Tuning a nanobody against a bacterial CENP-V/GFA domain protein

The target is a bacterial protein containing a CENP-V/GFA domain, and the sequence used here may cover just one domain of it. The site of interest is made mostly of loops, with smaller contributions from strands and a helix.

Target sequence: MIGTYDRPALTGGCQCGAIRYEVAGAPHEIYICHCGECRKQSASAFGISVMVRSADVRLVQGKPRRWARGTDSGRTLACFFCVDCGSRVWHGERDRAEEISIKGGSLDEPVDLSDAIHIWTSRKLPGVVIPADARQFPEEPEES

The binder is a nanobody (VHH) of 112 residues, with three variable loops, CDR1 to CDR3, carried on a framework.

Starting sequence: EVQLVESGGGLVQAGGSLRLSCVASGIISSTKAKAWYRQPPGNERDWVATILRRNLYYADSVKGRFTVSRDNAKNTLYLQMNSLEPEDTATYYCWDYARKIWGQGTLVTVSS

Predicted structure:
Amino acid sequence: MIGTYDRPALTGGCQCGAIRYEVAGAPHEIYICHCGECRKQSASAFGISVMVRSADVRLVQGKPRRWARGTDSGRTLACFFCVDCGSRVWHGERDRAEEISIKGGSLDEPVDLSDAIHIWTSRKLPGVVIPADARQFPEEPEES
Amino acid sequence: EVQLVESGGGLVQAGGSLRLSCVASGIISSTKAKAWYRQPPGNERDWVATILRRNLYYADSVKGRFTVSRDNAKNTLYLQMNSLEPEDTATYYCWDYARKIWGQGTLVTVSS
């Protein structure tokens, strides 16, 4: 597509550089998920999900591998990663869903987490501190 | 059903200003992101600006010239466009992330 007249708002990719993507748009929501699955996929204290419109995402280089898993809600979650280095880049089907979850650690730009919504805080690791004014939910919030 | 209606477009000379409005006809989220996009003649729809709570995001081509804002009491999203250039000529659309709906668009023509 021709929408590179402007620099993209966000750029990212995997650790080894085989996968590169751009986002010609901005996040419409940022989540920090404390659940066990997000700890495993990030190999870290929590997962960072940067929600963007699928239509704004352009794959510049490479092709991430798809892996799908079931979730506690009974839905299927498609996870995309680099086969060469293992980095997780996003979750969700770009060609089927209106939005996807960019994995925050795969972005080149630092993600501003100050307004992030914390979910699954019932599973938060001891020693992790959530900002006092952050919106947080013991599990998932109801969509409204 | 909720509809978004843009207004404020028109013909303006280069260097001029316009203020676009996008009014929602029903209840929309005040905490989810809202955005402006534009579609230049013969081209794809390009992102312009987004407001997500306290955070404002702009495409590089409009940064410093355009300002996005909202008035939640009036269910209205605004785009203040200053120092307009002919390259800003486009149909401008608002987008509501929560409801996943577009407005119908308002045409801005910037003459040189």

Residues are numbered sequentially along each chain, without an antibody numbering scheme. All structures and binding changes described here come from a model's predictions, and none has been measured. Each design adds substitutions to the parent, meaning the best design so far, and is compared with it. The starting nanobody has no reliable placement on the target, so its contacts cannot be assigned.

The first design is R53W, which swaps a positive CDR2 side chain, its partners unknown, for a large aromatic one. Predicted binding is essentially unchanged, and the parent stays. The variant cannot be placed reliably either, so the tie says little about what this position needs.

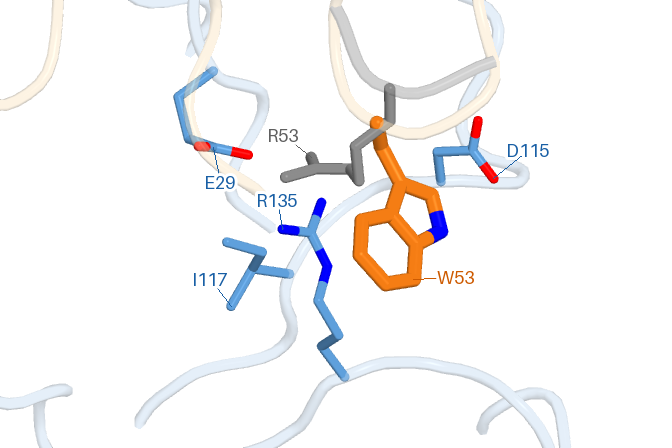
R53W near target Glu29, Asp115, Ile117 and Arg135, with the old side chain in gray, the new one in orange and target residues in blue. The close-ups each come from a single predicted structure, whose polar contacts are dashed; only those that persist from model to model count as bonds in the text.

L52S+N55Y changes two CDR2 residues without assigned contacts, making one small and polar and the other aromatic. The pair is predicted to impair binding. The placement remains uncertain, and the loss could come from either substitution.

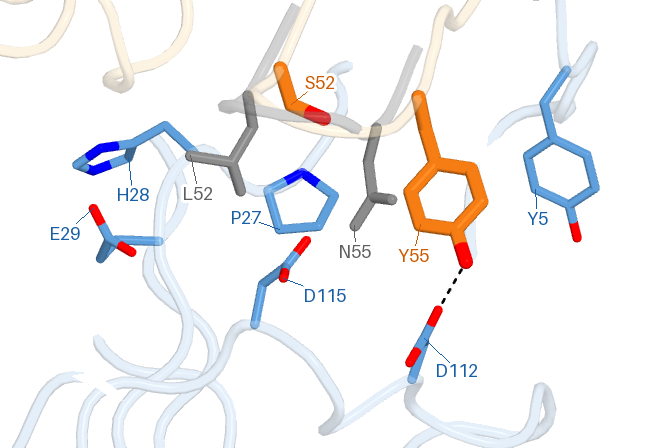
L52S+N55Y, with target Tyr5, Pro27, His28, Glu29, Asp112 and Asp115.

Y57P+A59E lies farther along CDR2, where binder Tyr57 and Ala59 likewise have no known partners. This design comes out behind in the prediction. Proline restricts the backbone and glutamate adds a charge, but there is no dependable structure to show whether either effect matters.

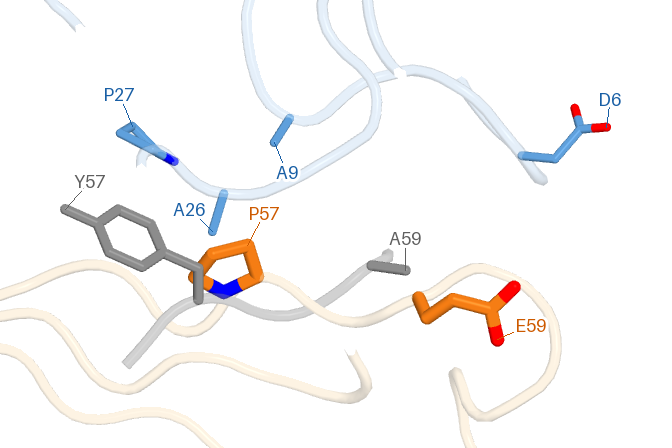
Y57P+A59E, with target Asp6, Ala9, Ala26 and Pro27.

A33K+Y97F puts a long, charged side chain into CDR1 and removes a hydroxyl from CDR3. What the old residues touch in the parent is unresolved. The substitutions are predicted to destabilize the complex, and no trustworthy contacts emerge to explain why or to divide the blame.

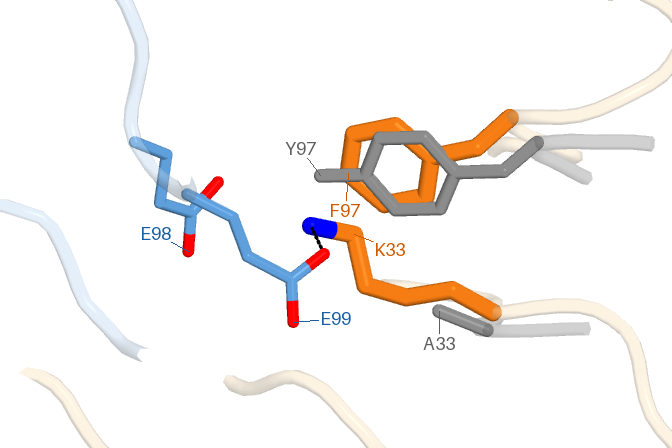
A33K+Y97F near target Glu98 and Glu99, with the parent overlaid on the variant's pose.

Y57P now appears alone, replacing the same unplaced CDR2 tyrosine. It is predicted to impair binding, so the proline is unfavorable even without A59E. Contacts again offer no explanation, though losing an aromatic ring or a backbone hydrogen bond donor is a plausible cost.

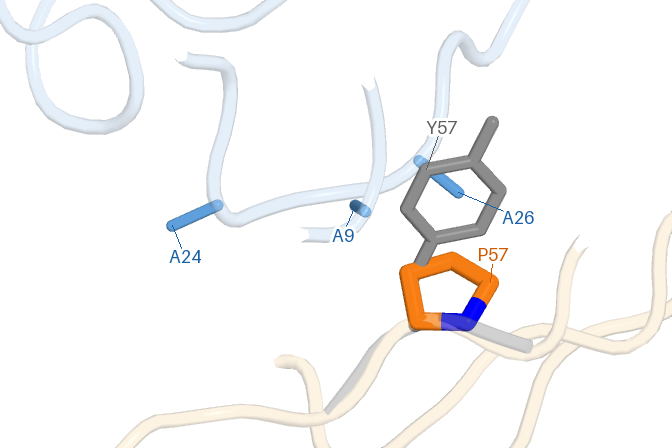
Y57P near target Ala9, Ala24 and Ala26, with the parent overlaid on the variant's pose.

Y57V+K100Y removes the ring from binder position 57 and puts one in place of a CDR3 lysine, with no contacts established for either old residue. The prediction puts this design behind the parent. Its position on the target is unsettled, and the effects of the two substitutions cannot be separated.

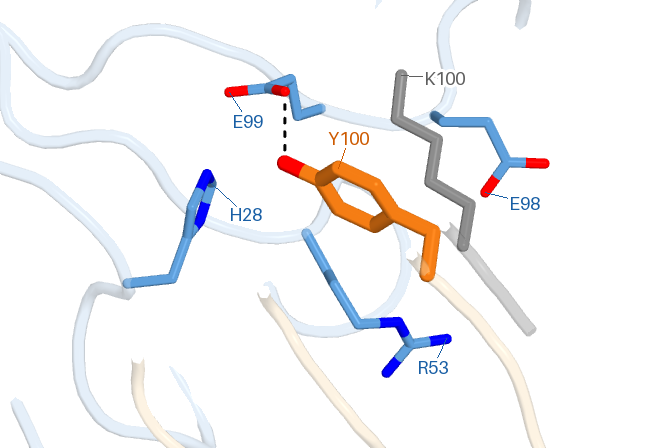
The K100Y substitution, with target His28, Arg53, Glu98 and Glu99.

Y57R offers a long, positive side chain in place of binder Tyr57, whose partners are still undefined. It is predicted to destabilize the complex and yields no reliable contacts. Designs with proline, valine and arginine here have all lost ground, which suggests that the tyrosine is useful, although valine is not tested alone.

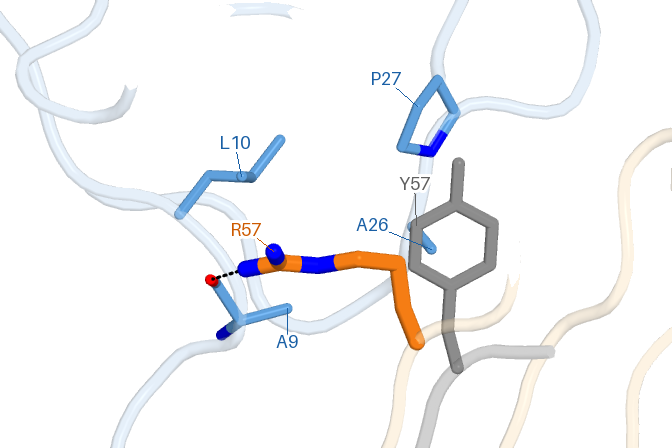
Y57R, with target Ala9, Leu10, Ala26 and Pro27.

L52D exchanges a hydrophobic CDR2 residue, also without assigned partners, for a short acidic one. The design comes out behind in the prediction. No credible binding geometry is available to interpret, but the result fits a preference for a nonpolar side chain here.

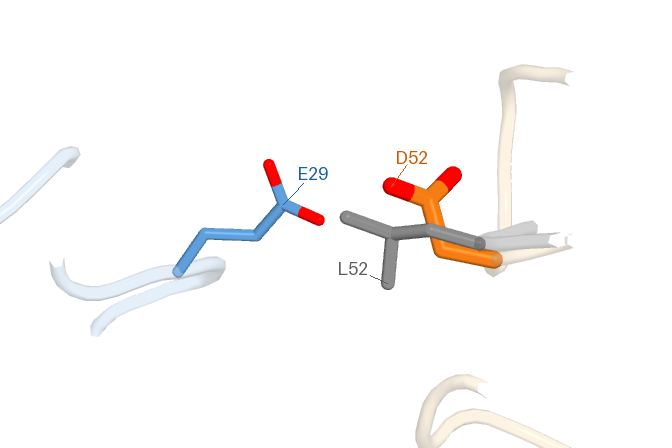
L52D near target Glu29, with the parent overlaid on the variant's pose.

N55K replaces a neutral CDR2 amide, which has no defined contact in the parent, with a longer, positive side chain. This substitution is predicted to improve binding, and the design becomes the parent. The nanobody now has a placement firm enough to read, in which its Lys55 forms a salt bridge with target Asp112. Pairing opposite charges at this target loop probably helps settle the binder into one orientation.

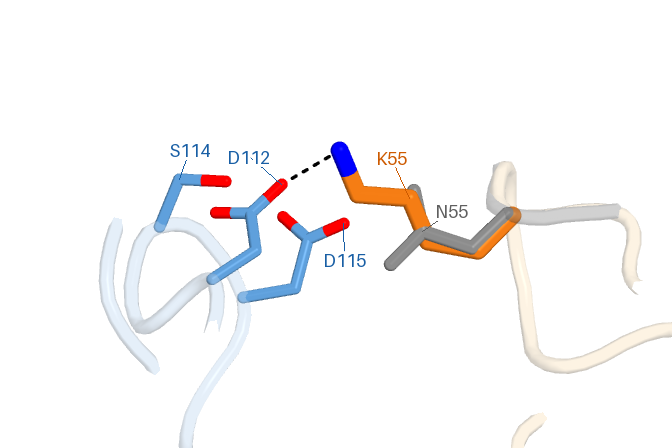
N55K, with target Asp112, Ser114 and Asp115.

With N55K carried forward, Y97L changes a CDR3 tyrosine that rests against target His28 and Arg53, both in strands. It is predicted to impair binding. Binder Leu97 still meets target His28 but loses target Arg53. A broad aromatic ring can lie against both histidine and the flat end of arginine, and leucine is probably too small to span them.

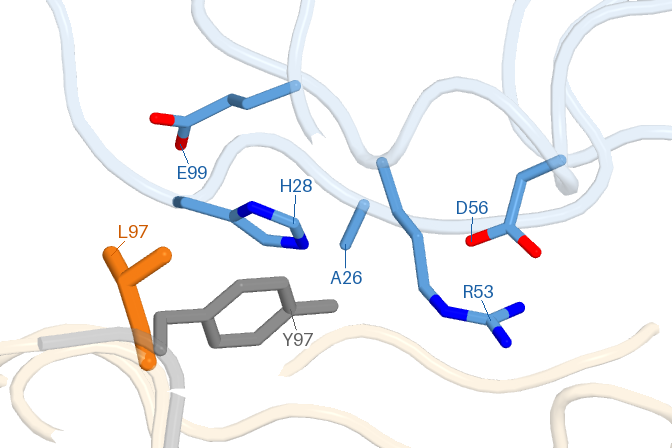
Y97L, with target Ala26, His28, Arg53, Asp56 and Glu99.

L52H alters the CDR2 leucine, which in this parent also sits against target His28. The design falls far behind in the prediction, and the nanobody no longer has a dependable placement. New contacts therefore cannot be read. A reasonable inference is that a rigid, polar ring fails to reproduce the nonpolar fit of leucine, in keeping with the earlier aspartate and serine designs.

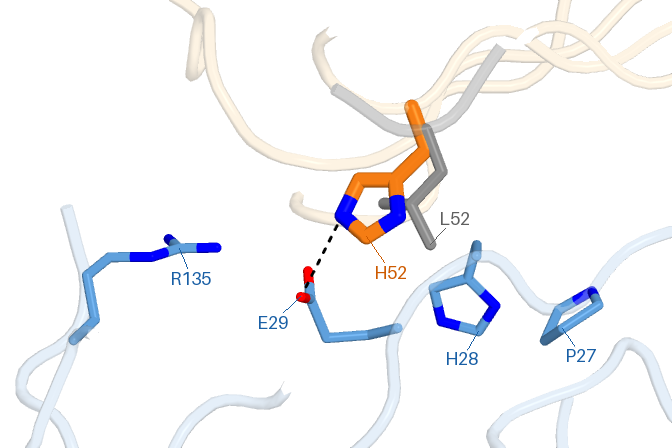
L52H, with target Pro27, His28, Glu29 and Arg135.

T31E+K34H changes two CDR1 residues. Binder Thr31 only grazes target Glu29 and Arg135, while binder Lys34 makes no consistent contact with the target. The pair is predicted to improve binding greatly, and both substitutions join N55K in the new parent. Binder Glu31 forms a salt bridge with target Arg135, whereas His34 still has no regular partner. Turning a glancing contact into a charge pair is the likeliest explanation. Neither substitution is tested alone, however, and K34H could contribute by changing the loop's shape or local charge.

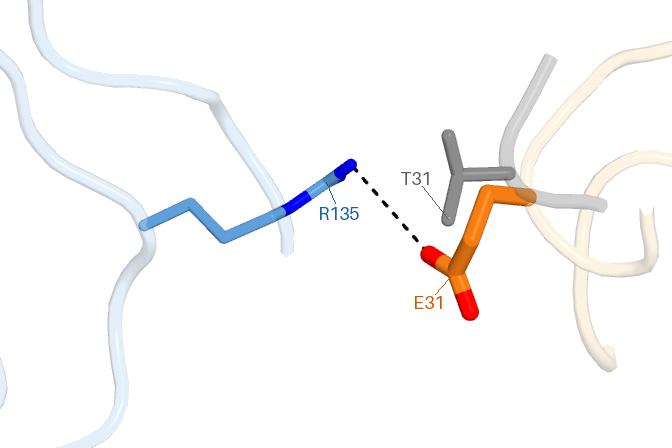
The T31E substitution, with target Arg135.

L52F+R53L changes adjacent CDR2 residues. Binder Leu52 leans on target His28. Binder Arg53, distinct from the target residue of the same name, forms salt bridges with target Glu29 and Asp115 and presses against the latter, while lying close to the like charge of target Arg135. The substitutions are predicted to destabilize the complex severely. The nanobody shifts, with its Phe52 against target Pro27, His28 and Glu29, and its Leu53 touching target Asp115 without any salt bridge. Losing the charge pairs probably outweighs any relief from repulsion, though the bulkier phenylalanine may also displace the loop. A side chain that touches more residues does not guarantee a better design.

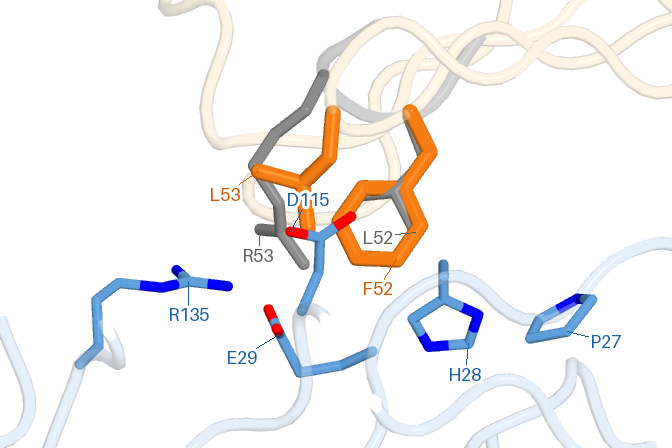
L52F+R53L, with target Pro27, His28, Glu29, Asp115 and Arg135.

Y97K+K100N acts on CDR3, where binder Tyr97 lies against target His28 and Arg53, and binder Lys100 against target Glu98. This design is predicted to impair binding sharply. Binder Lys97 keeps the His28 contact and forms a salt bridge with target Glu99, Asn100 makes a hydrogen bond to target Glu98, and binder Trp95 now reaches target His28. Yet position 97 loses target Arg53, as it does with leucine, and the positive charge at position 100 is gone. The new polar contacts apparently cannot repay those losses, although the share of each substitution is unknown.

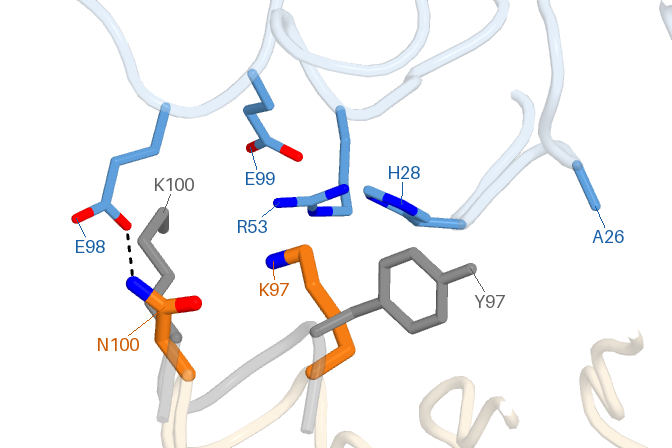
Y97K+K100N, with target Ala26, His28, Arg53, Glu98 and Glu99.

K55R exchanges the binder lysine that pairs with target Asp112 for another positive residue. The design comes out about level in the prediction, so the parent keeps lysine. Binder Arg55 preserves the salt bridge, packs against Asp112 and adds a hydrogen bond to target Ser114. Since these extras bring no clear predicted gain, the shared positive charge seems to be what counts.

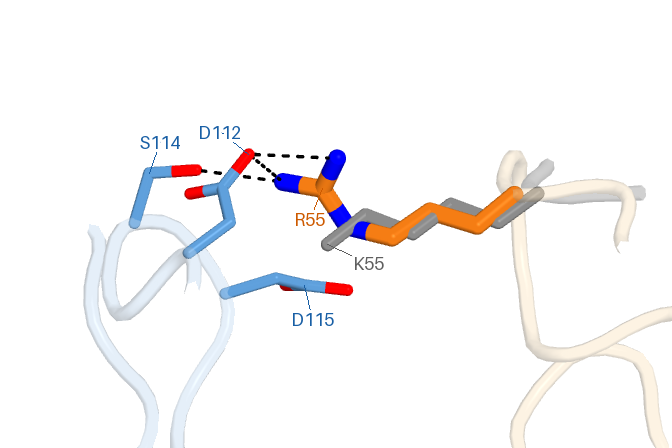
K55R, with target Asp112, Ser114 and Asp115.

The best design overall is T31E+K34H+N55K. It comes out far ahead of the starting nanobody in the prediction, and its interface is modelled with confidence.

Final sequence: EVQLVESGGGLVQAGGSLRLSCVASGIISSEKAHAWYRQPPGNERDWVATILRRKLYYADSVKGRFTVSRDNAKNTLYLQMNSLEPEDTATYYCWDYARKIWGQGTLVTVSS

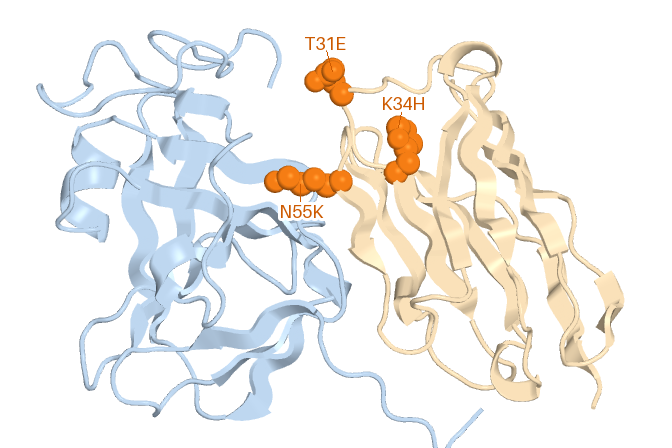
The whole final complex, with the target in pale blue, the binder in pale orange and the side chains changed by T31E+K34H+N55K as orange spheres.

For this target, the predictions favor a binder that matches the charges on the site's loops. Binder position 55 calls for a long, positive side chain facing target Asp112, and lysine and arginine serve about equally. Glutamate at binder position 31 suits target Arg135, and arginine at binder position 53 suits target Glu29 and Asp115, although the evidence for both rests on paired substitutions.

They also favor close packing around target Ala26, Pro27 and His28. Binder Ala33, Leu52 and Tyr97 gather around His28, with Tyr97 extending to target Arg53, while binder Tyr57 covers Ala26 and Pro27. Other modelled contacts are untested by substitution and are sensible to preserve. Binder Trp47 lies across target Ala9 and Ala24 to Ala26, and binder Thr50 meets Ala26. Binder Tyr37, Trp95 and Trp102 surround target Arg53, with Tyr37 also hydrogen bonding to target Asp56. Binder Asp60 pairs with target Arg7, and binder Ser61 hydrogen bonds to target Asp6.

The predictions argue against polar or bulkier replacements for binder Leu52, against removing the rings at positions 57 and 97, and against trading established packing for new polar contacts. What they favor is keeping that leucine and those tyrosines, with complementary charges placed around them.